Client: The target is colicin, from Pseudomonadota: MKIPDWLLLALWRSMIGEVYSDIRAVAVSLSEERQLTIRYYLDREPTDFDWESLEVVATNLSAQIGTDKIAHVELECEFSDLPVGKLDFMDGVVYSRREYDMPQ

The starting minibinder is: SNFKEEDYKKFISQIPIVVDQLDKGDIKYVKKWIKENLEILKKIFGVGDEVSEEDIGIIINFLQSVKEKDKYEALLKFLLKNQ

Backbone model:
Amino acid sequence: MKIPDWLLLALWRSMIGEVYSDIRAVAVSLSEERQLTIRYYLDREPTDFDWESLEVVATNLSAQIGTDKIAHVELECEFSDLPVGKLDFMDGVVYSRREYDMPQ
Amino acid sequence: SNFKEEDYKKFISQIPIVVDQLDKGDIKYVKKWIKENLEILKKIFGVGDEVSEEDIGIIINFLQSVKEKDKYEALLKFLLKNQ
């Protein structure tokens, strides 16, 4: 796990009340240049709703974190039907839907 | 509301038990524990009175991370600082 604890907690706080059942996972990468990428993996093709949700998460995060810690945020939404173990979690997964009732 | 240090210590001491119950598949136990401890969890996350299934998922990820990374003392310090 490459994600600092302060970022994990901030992301979890930013996602409370915002995550919904179509989101399979939220993965992140944080570069040495303080560029954060936040990616939704969805179980259906993204719509404007999903992009708007991710913008809300980014806004909630920026309300907690100064620009001295994160300089830029890139947002990504994509559909994937791959098994969860095959998803590219980049530097770490910050949320994973329980898929225990689904085939692996 | 403010909690005594012993309330936070009890909450934290239960985290590994809750994660073990989750690993055994006892989701009802875990959800009940989350609801019983919601006031402390609000101090960590700022959740409202209604907690969705997805919010429960976020809280579960947090509990698993605390156990996996052995962050019990850091969590206690955080809770005491943010009274």

Consultant: All structures and binding effects discussed here are computed predictions, not laboratory measurements.

Client: The binder's Asn61, in helix 3, rests against the target's Trp12. Tell me whether N61K affects binding.

Consultant: It seems to: predicted binding weakens sharply. The variant has no reliable placement on the target, perhaps because a long, charged lysine fits poorly beside that ring.

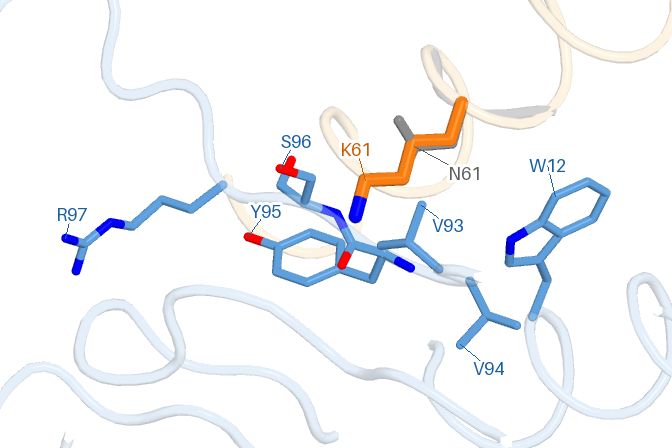
N61K overlaid on the earlier pose near target Trp12 and Val93 to Arg97, with the old side chain gray, the new one orange and target residues blue. Each close-up shows one of several predicted models, with close polar atoms joined by dashes; some don't hold up in repeat predictions, and the text doesn't count them.

Client: Asp55 in binder helix 3 touches target Ile16 and hydrogen-bonds to the backbone of Gly17. Any binding benefit from D55E?

Consultant: None. It's a large predicted liability, and the binding mode becomes uncertain. The charge is unchanged, so the extra carbon probably spoils the hydrogen bond's geometry.

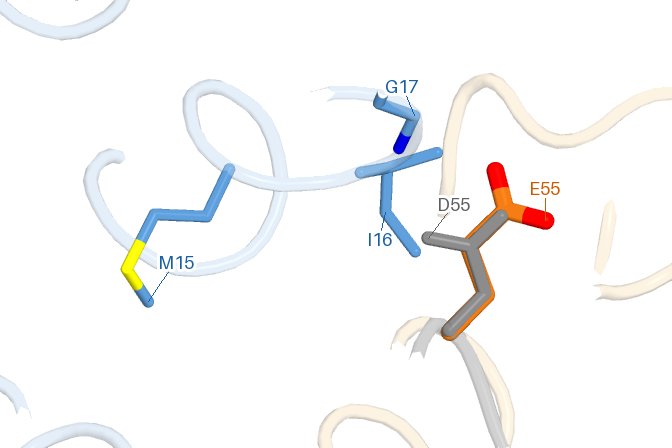
D55E overlaid on the earlier pose, beside target Met15, Ile16 and Gly17.

Client: Val47, in a binder loop, also meets target Ile16. How would V47I change the interaction?

Consultant: It would be expected to weaken it. No dependable complex emerges, though the spot may simply lack room for another methyl group.

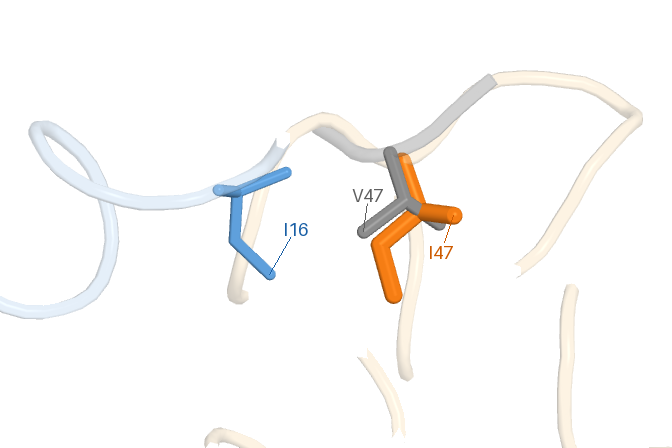
V47I beside target Ile16.

Client: Lys69 in binder helix 3 forms a salt bridge with target Asp5. Tell me whether K69S affects binding.

Consultant: It seems to: modelled binding weakens, and the placement is unclear. A short, neutral serine cannot keep that charge pairing, which may explain the loss.

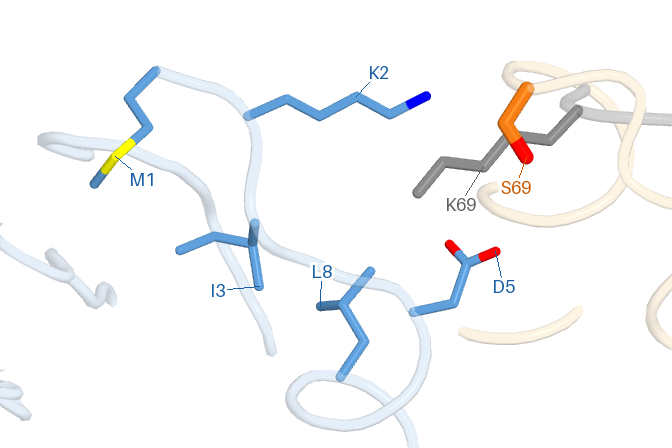
K69S near target Met1, Lys2, Ile3, Asp5 and Leu8.

Client: Phe62 in binder helix 3 lies against target Trp12. Any benefit from F62I?

Consultant: None. Predicted binding falls steeply, with no trustworthy arrangement of the chains. Branched isoleucine probably cannot reproduce the fit between the aromatic rings.

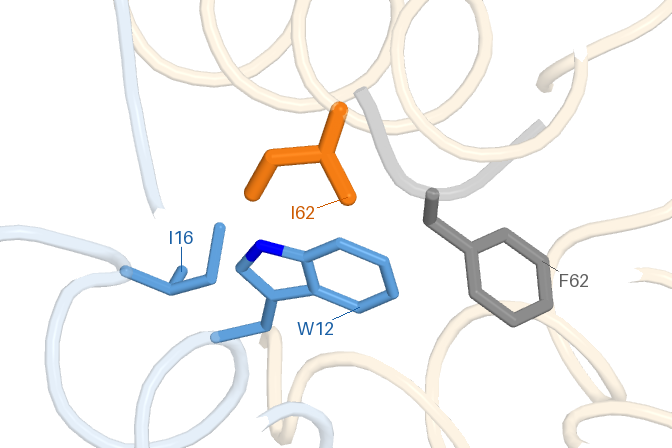
F62I with target Trp12 and Ile16.

Client: Phe45 in binder helix 2 contacts target Trp12 and Ile16. How would F45A change the interaction?

Consultant: It would weaken it greatly, by prediction. The binder finds no convincing position, and alanine is likely too small to cover this hydrophobic patch.

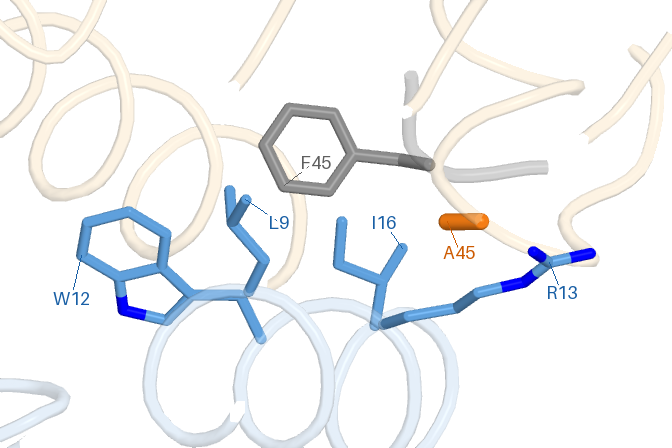
F45A facing target Leu9, Trp12, Arg13 and Ile16.

Client: Take that same Phe45, against target Trp12 and Ile16. Tell me whether F45L affects binding.

Consultant: It seems to: predicted binding improves greatly, making this the running best. Leu45 keeps the Trp12 contact and gives up Ile16, while binder Lys43 gains a backbone hydrogen bond to target Arg13. Leucine may supply the bulk alanine lacks while letting helix 2 settle better than phenylalanine does.

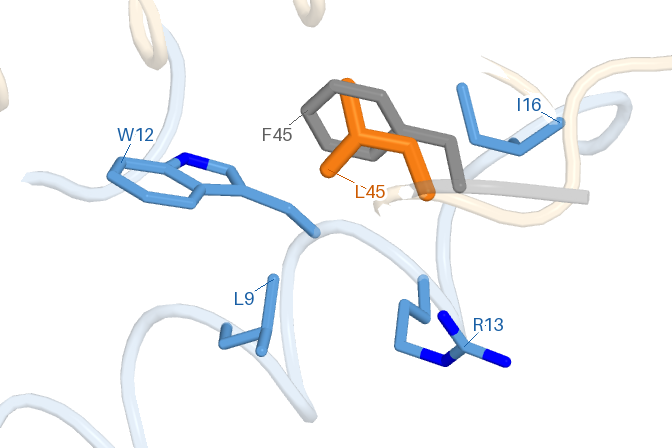
F45L facing target Leu9, Trp12, Arg13 and Ile16.

Client: With F45L carried forward, Ser65 in binder helix 3 touches target Trp12. Any benefit from S65N?

Consultant: None. It's a major computed liability and leaves the docking unresolved. Asparagine's polar amide may sit against the ring without finding a hydrogen-bond partner.

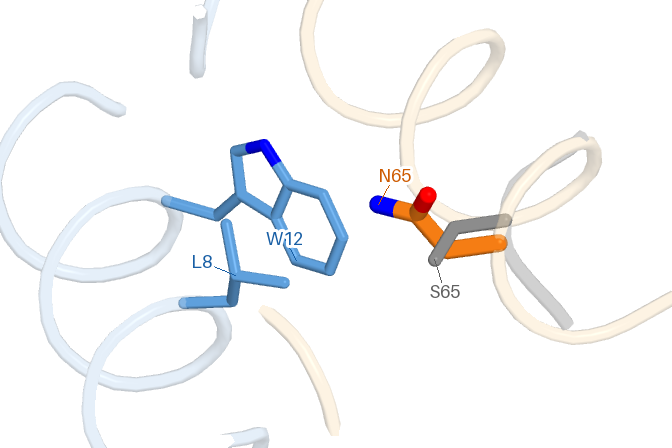
S65N overlaid on the earlier pose, near target Leu8 and Trp12.

Client: Ile58 in binder helix 3 nestles among target Trp12, Met15, Ile16, Val19 and Tyr95. How would I58A change the interaction?

Consultant: It would be expected to weaken it severely. No credible complex remains, presumably because alanine leaves a cavity at the hydrophobic centre of the interface.

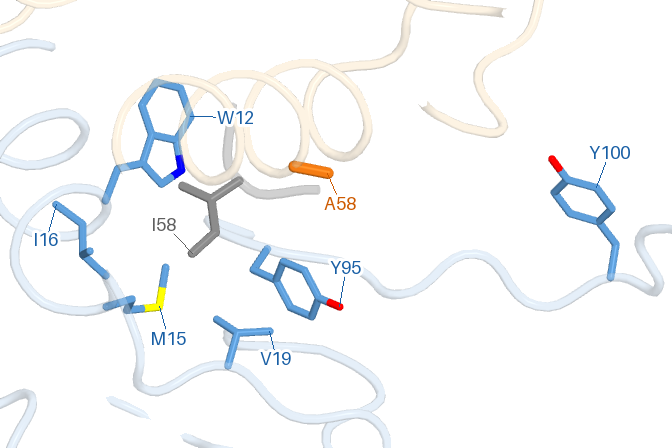
I58A among target Trp12, Met15, Ile16, Val19, Tyr95 and Tyr100.

Client: Lys43 in binder helix 2 has that backbone hydrogen bond to target Arg13. Tell me whether K43Q affects binding.

Consultant: It seems to: modelled binding weakens sharply, and the binder's position becomes doubtful. Glutamine offers the same backbone, so the contacts don't explain this.

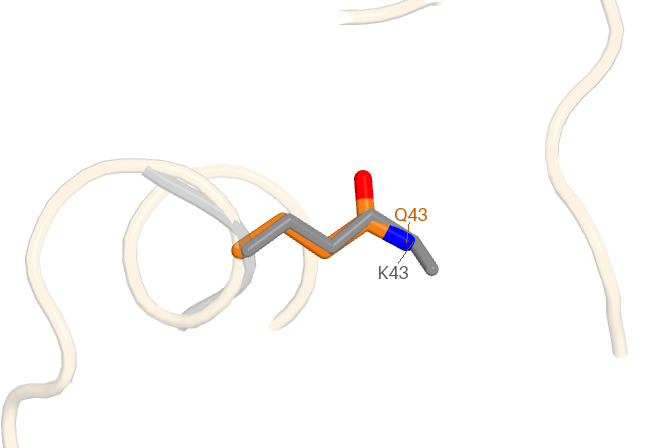
K43Q overlaid on the earlier pose, with no target residue close enough to draw.

Client: Phe78 in binder helix 4 leans on target Leu9. Any benefit from F78V?

Consultant: None. Predicted binding is far poorer, without a settled binding mode. Valine probably cannot reach Leu9, and may also loosen the binder's own core.

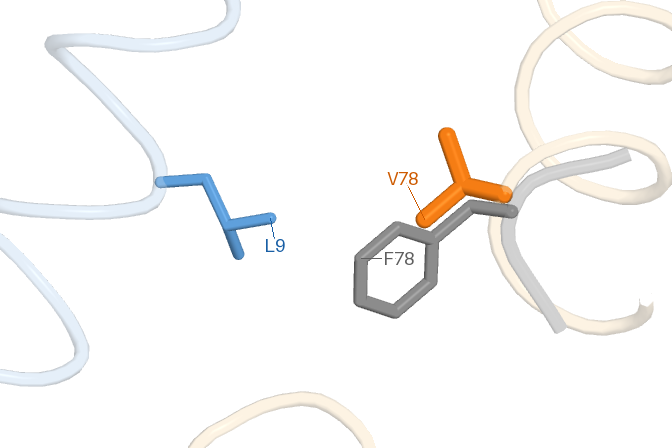
F78V overlaid on the earlier pose, near target Leu9.

Client: Gln64 in binder helix 3 makes no consistent contact with the target. How would Q64S change the interaction?

Consultant: It would weaken it greatly in the prediction, leaving the placement unreliable. No lost contact accounts for that, although serine's lower preference for helices might contribute.

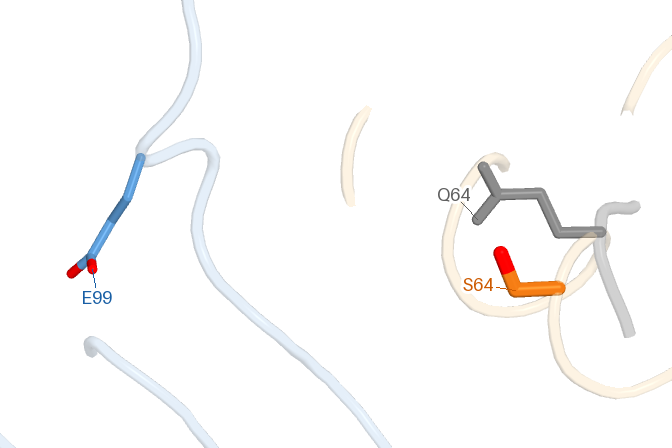
Q64S near target Glu99.

Client: Glu54 in binder helix 3 lies along target Val19 and Tyr20. Tell me whether E54P affects binding.

Consultant: It seems to: computed binding drops a long way. The binder shifts, Pro54 touches only Val19, and binder Val47 loses target Ile16. Proline likely lacks the reach for this target loop and may constrain the binder's backbone awkwardly.

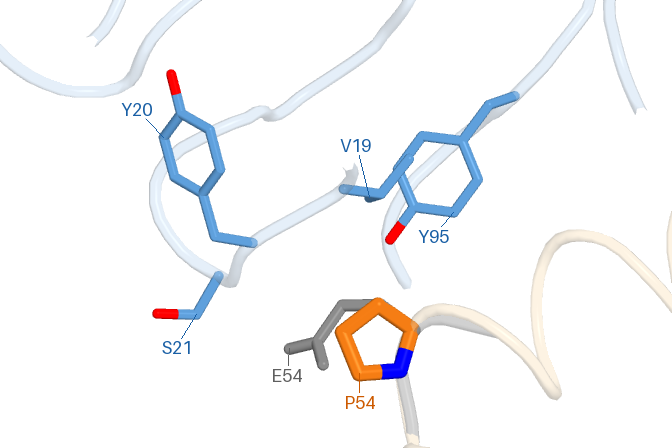
E54P with target Val19, Tyr20, Ser21 and Tyr95.

Client: Back to binder Ser65, which touches target Trp12. Any benefit from S65Y?

Consultant: Yes, a large predicted benefit, and this becomes the running best. Tyr65 contacts target Met1, Leu8 and Trp12 and hydrogen-bonds to Asp5. Unlike asparagine, it apparently covers the hydrophobic surface with a ring while carrying its polar tip out to a partner.

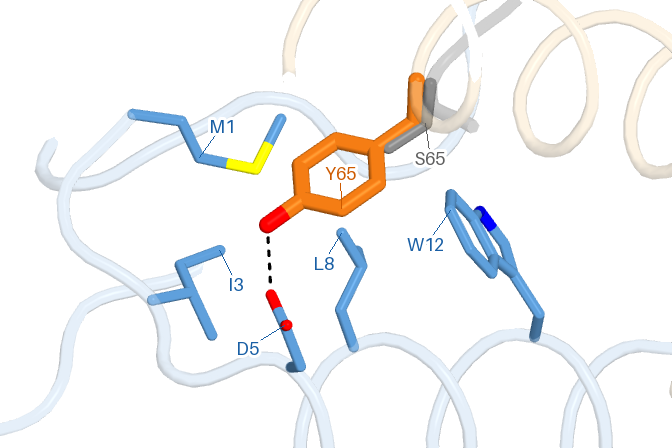
S65Y with target Met1, Ile3, Asp5, Leu8 and Trp12.

Client: In F45L+S65Y, binder Glu54 touches target Val19 and Tyr20 and hydrogen-bonds to the backbone of Ser21. How would E54I change the interaction?

Consultant: It would be expected to weaken it substantially. The binder moves and Ile54 meets target Ile16 instead. Binder Lys43, Leu45 and Val47 lose target Arg13, Trp12 and Ile16, respectively. As with proline, the shift suggests that glutamate's length and polar end help align the binder.

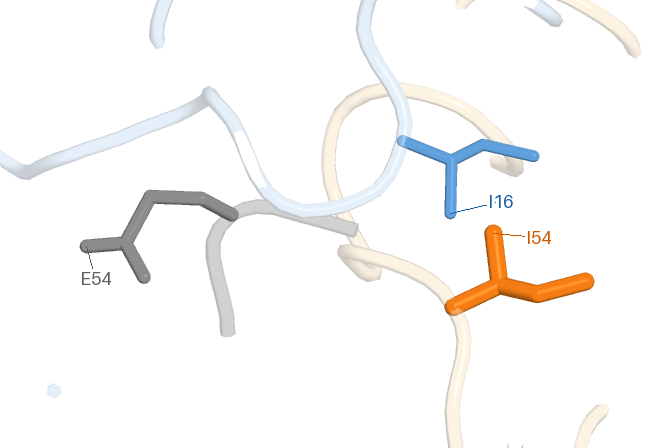
E54I near target Ile16, with the old binder overlaid on the new pose.

Client: Binder Phe62 still sits against target Trp12. Any benefit from F62W?

Consultant: None. It's a serious predicted liability. Trp62 keeps that contact, but binder Leu45 loses target Trp12 and binder Phe78 loses target Leu9. The larger ring may push its neighbours away. Together with F62I, this suggests a space closely matched to phenylalanine.

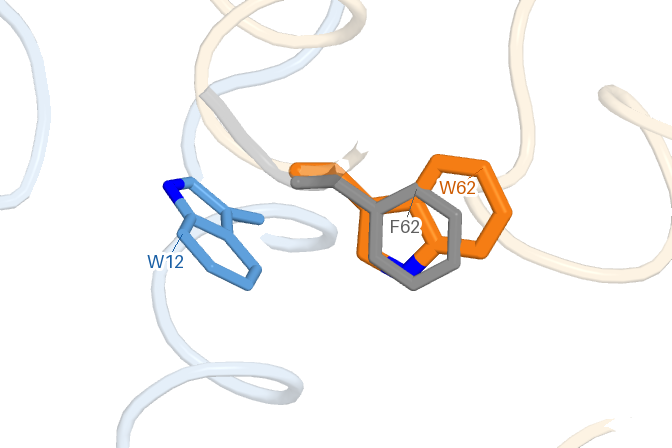
F62W beside target Trp12.

Client: Leu22 in binder helix 1 has no lasting contact with the target. How would L22Y change the interaction?

Consultant: It would strengthen it, by prediction, giving a new running best. Tyr22 lies against target Arg98 and makes a backbone hydrogen bond with it. Binder Asn61 also gains hydrogen bonds to target Trp12 and the backbone of Val93, plus contact with Val94. The added foothold may seat helix 3 better against the target's strand.

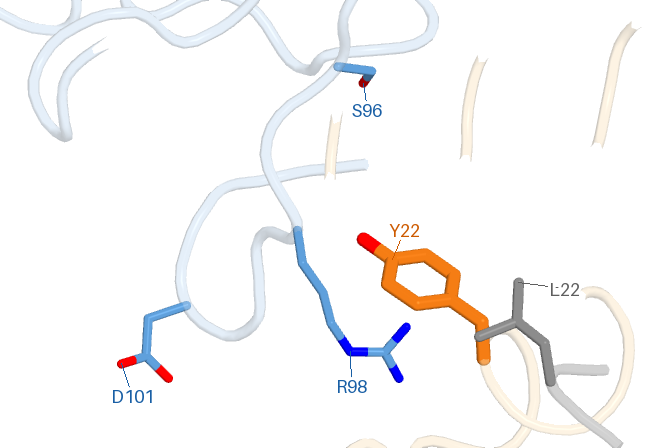
L22Y with target Ser96, Arg98 and Asp101.

Client: With L22Y kept, Gly57 in binder helix 3 only grazes target Tyr95. Tell me whether G57S affects binding.

Consultant: It seems to: modelled binding weakens. Ser57 presses against Tyr95, but binder Asn61 loses its new hydrogen bonds and its contact with target Val94. Even a small side chain may hold the helix away from the strand.

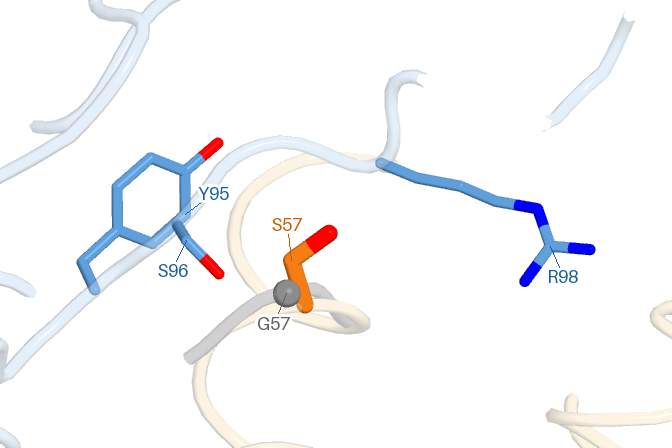
G57S with target Tyr95, Ser96 and Arg98.

Client: Which design ranks best overall?

Consultant: L22Y+F45L+S65Y, which is predicted to bind far better than the start and has a confidently modelled interface. Its sequence is: SNFKEEDYKKFISQIPIVVDQYDKGDIKYVKKWIKENLEILKKILGVGDEVSEEDIGIIINFLQYVKEKDKYEALLKFLLKNQ

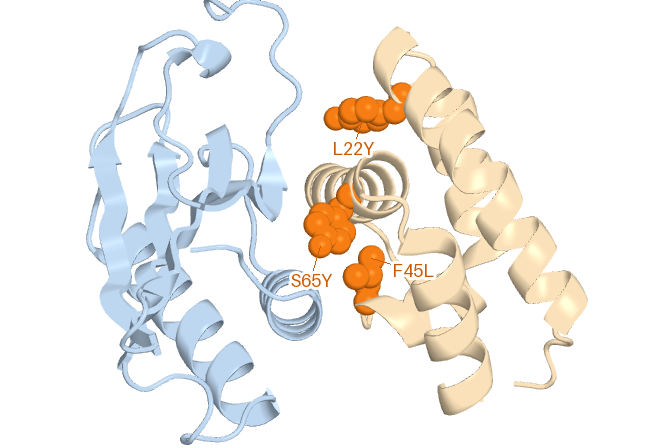
The final complex, with the target pale blue, the binder pale orange and the side chains of L22Y+F45L+S65Y as orange spheres.

Client: So what does this target want from a binder?

Consultant: The predictions favor closely fitted hydrophobic cover for the target helix bearing Leu8, Leu9, Trp12 and Ile16. On the binder, that means branched Ile58 at the centre, phenylalanine at 62 and 78, medium-sized Leu45 and compact Val47. Tyrosines at 22 and 65 extend the interface to target Arg98 and Asp5.

Around that core, they favor polar groups with the right reach: binder Glu54, Asp55 and Asn61 bond to the target's backbone, while binder Lys43 and Ile44 make backbone hydrogen bonds to target Arg13. Positive charge suits target Asp5, which pairs with binder Lys69 and Lys71 at the start and with Lys71 in the final design.

They argue against shrinking the binder's hydrophobic anchors, enlarging 47, 55, 57 or 62, placing lysine at 61 or asparagine at 65, or making 54 nonpolar. They also favor keeping Lys43 and Gln64, whose side chains seem to matter for reasons the contacts don't reveal.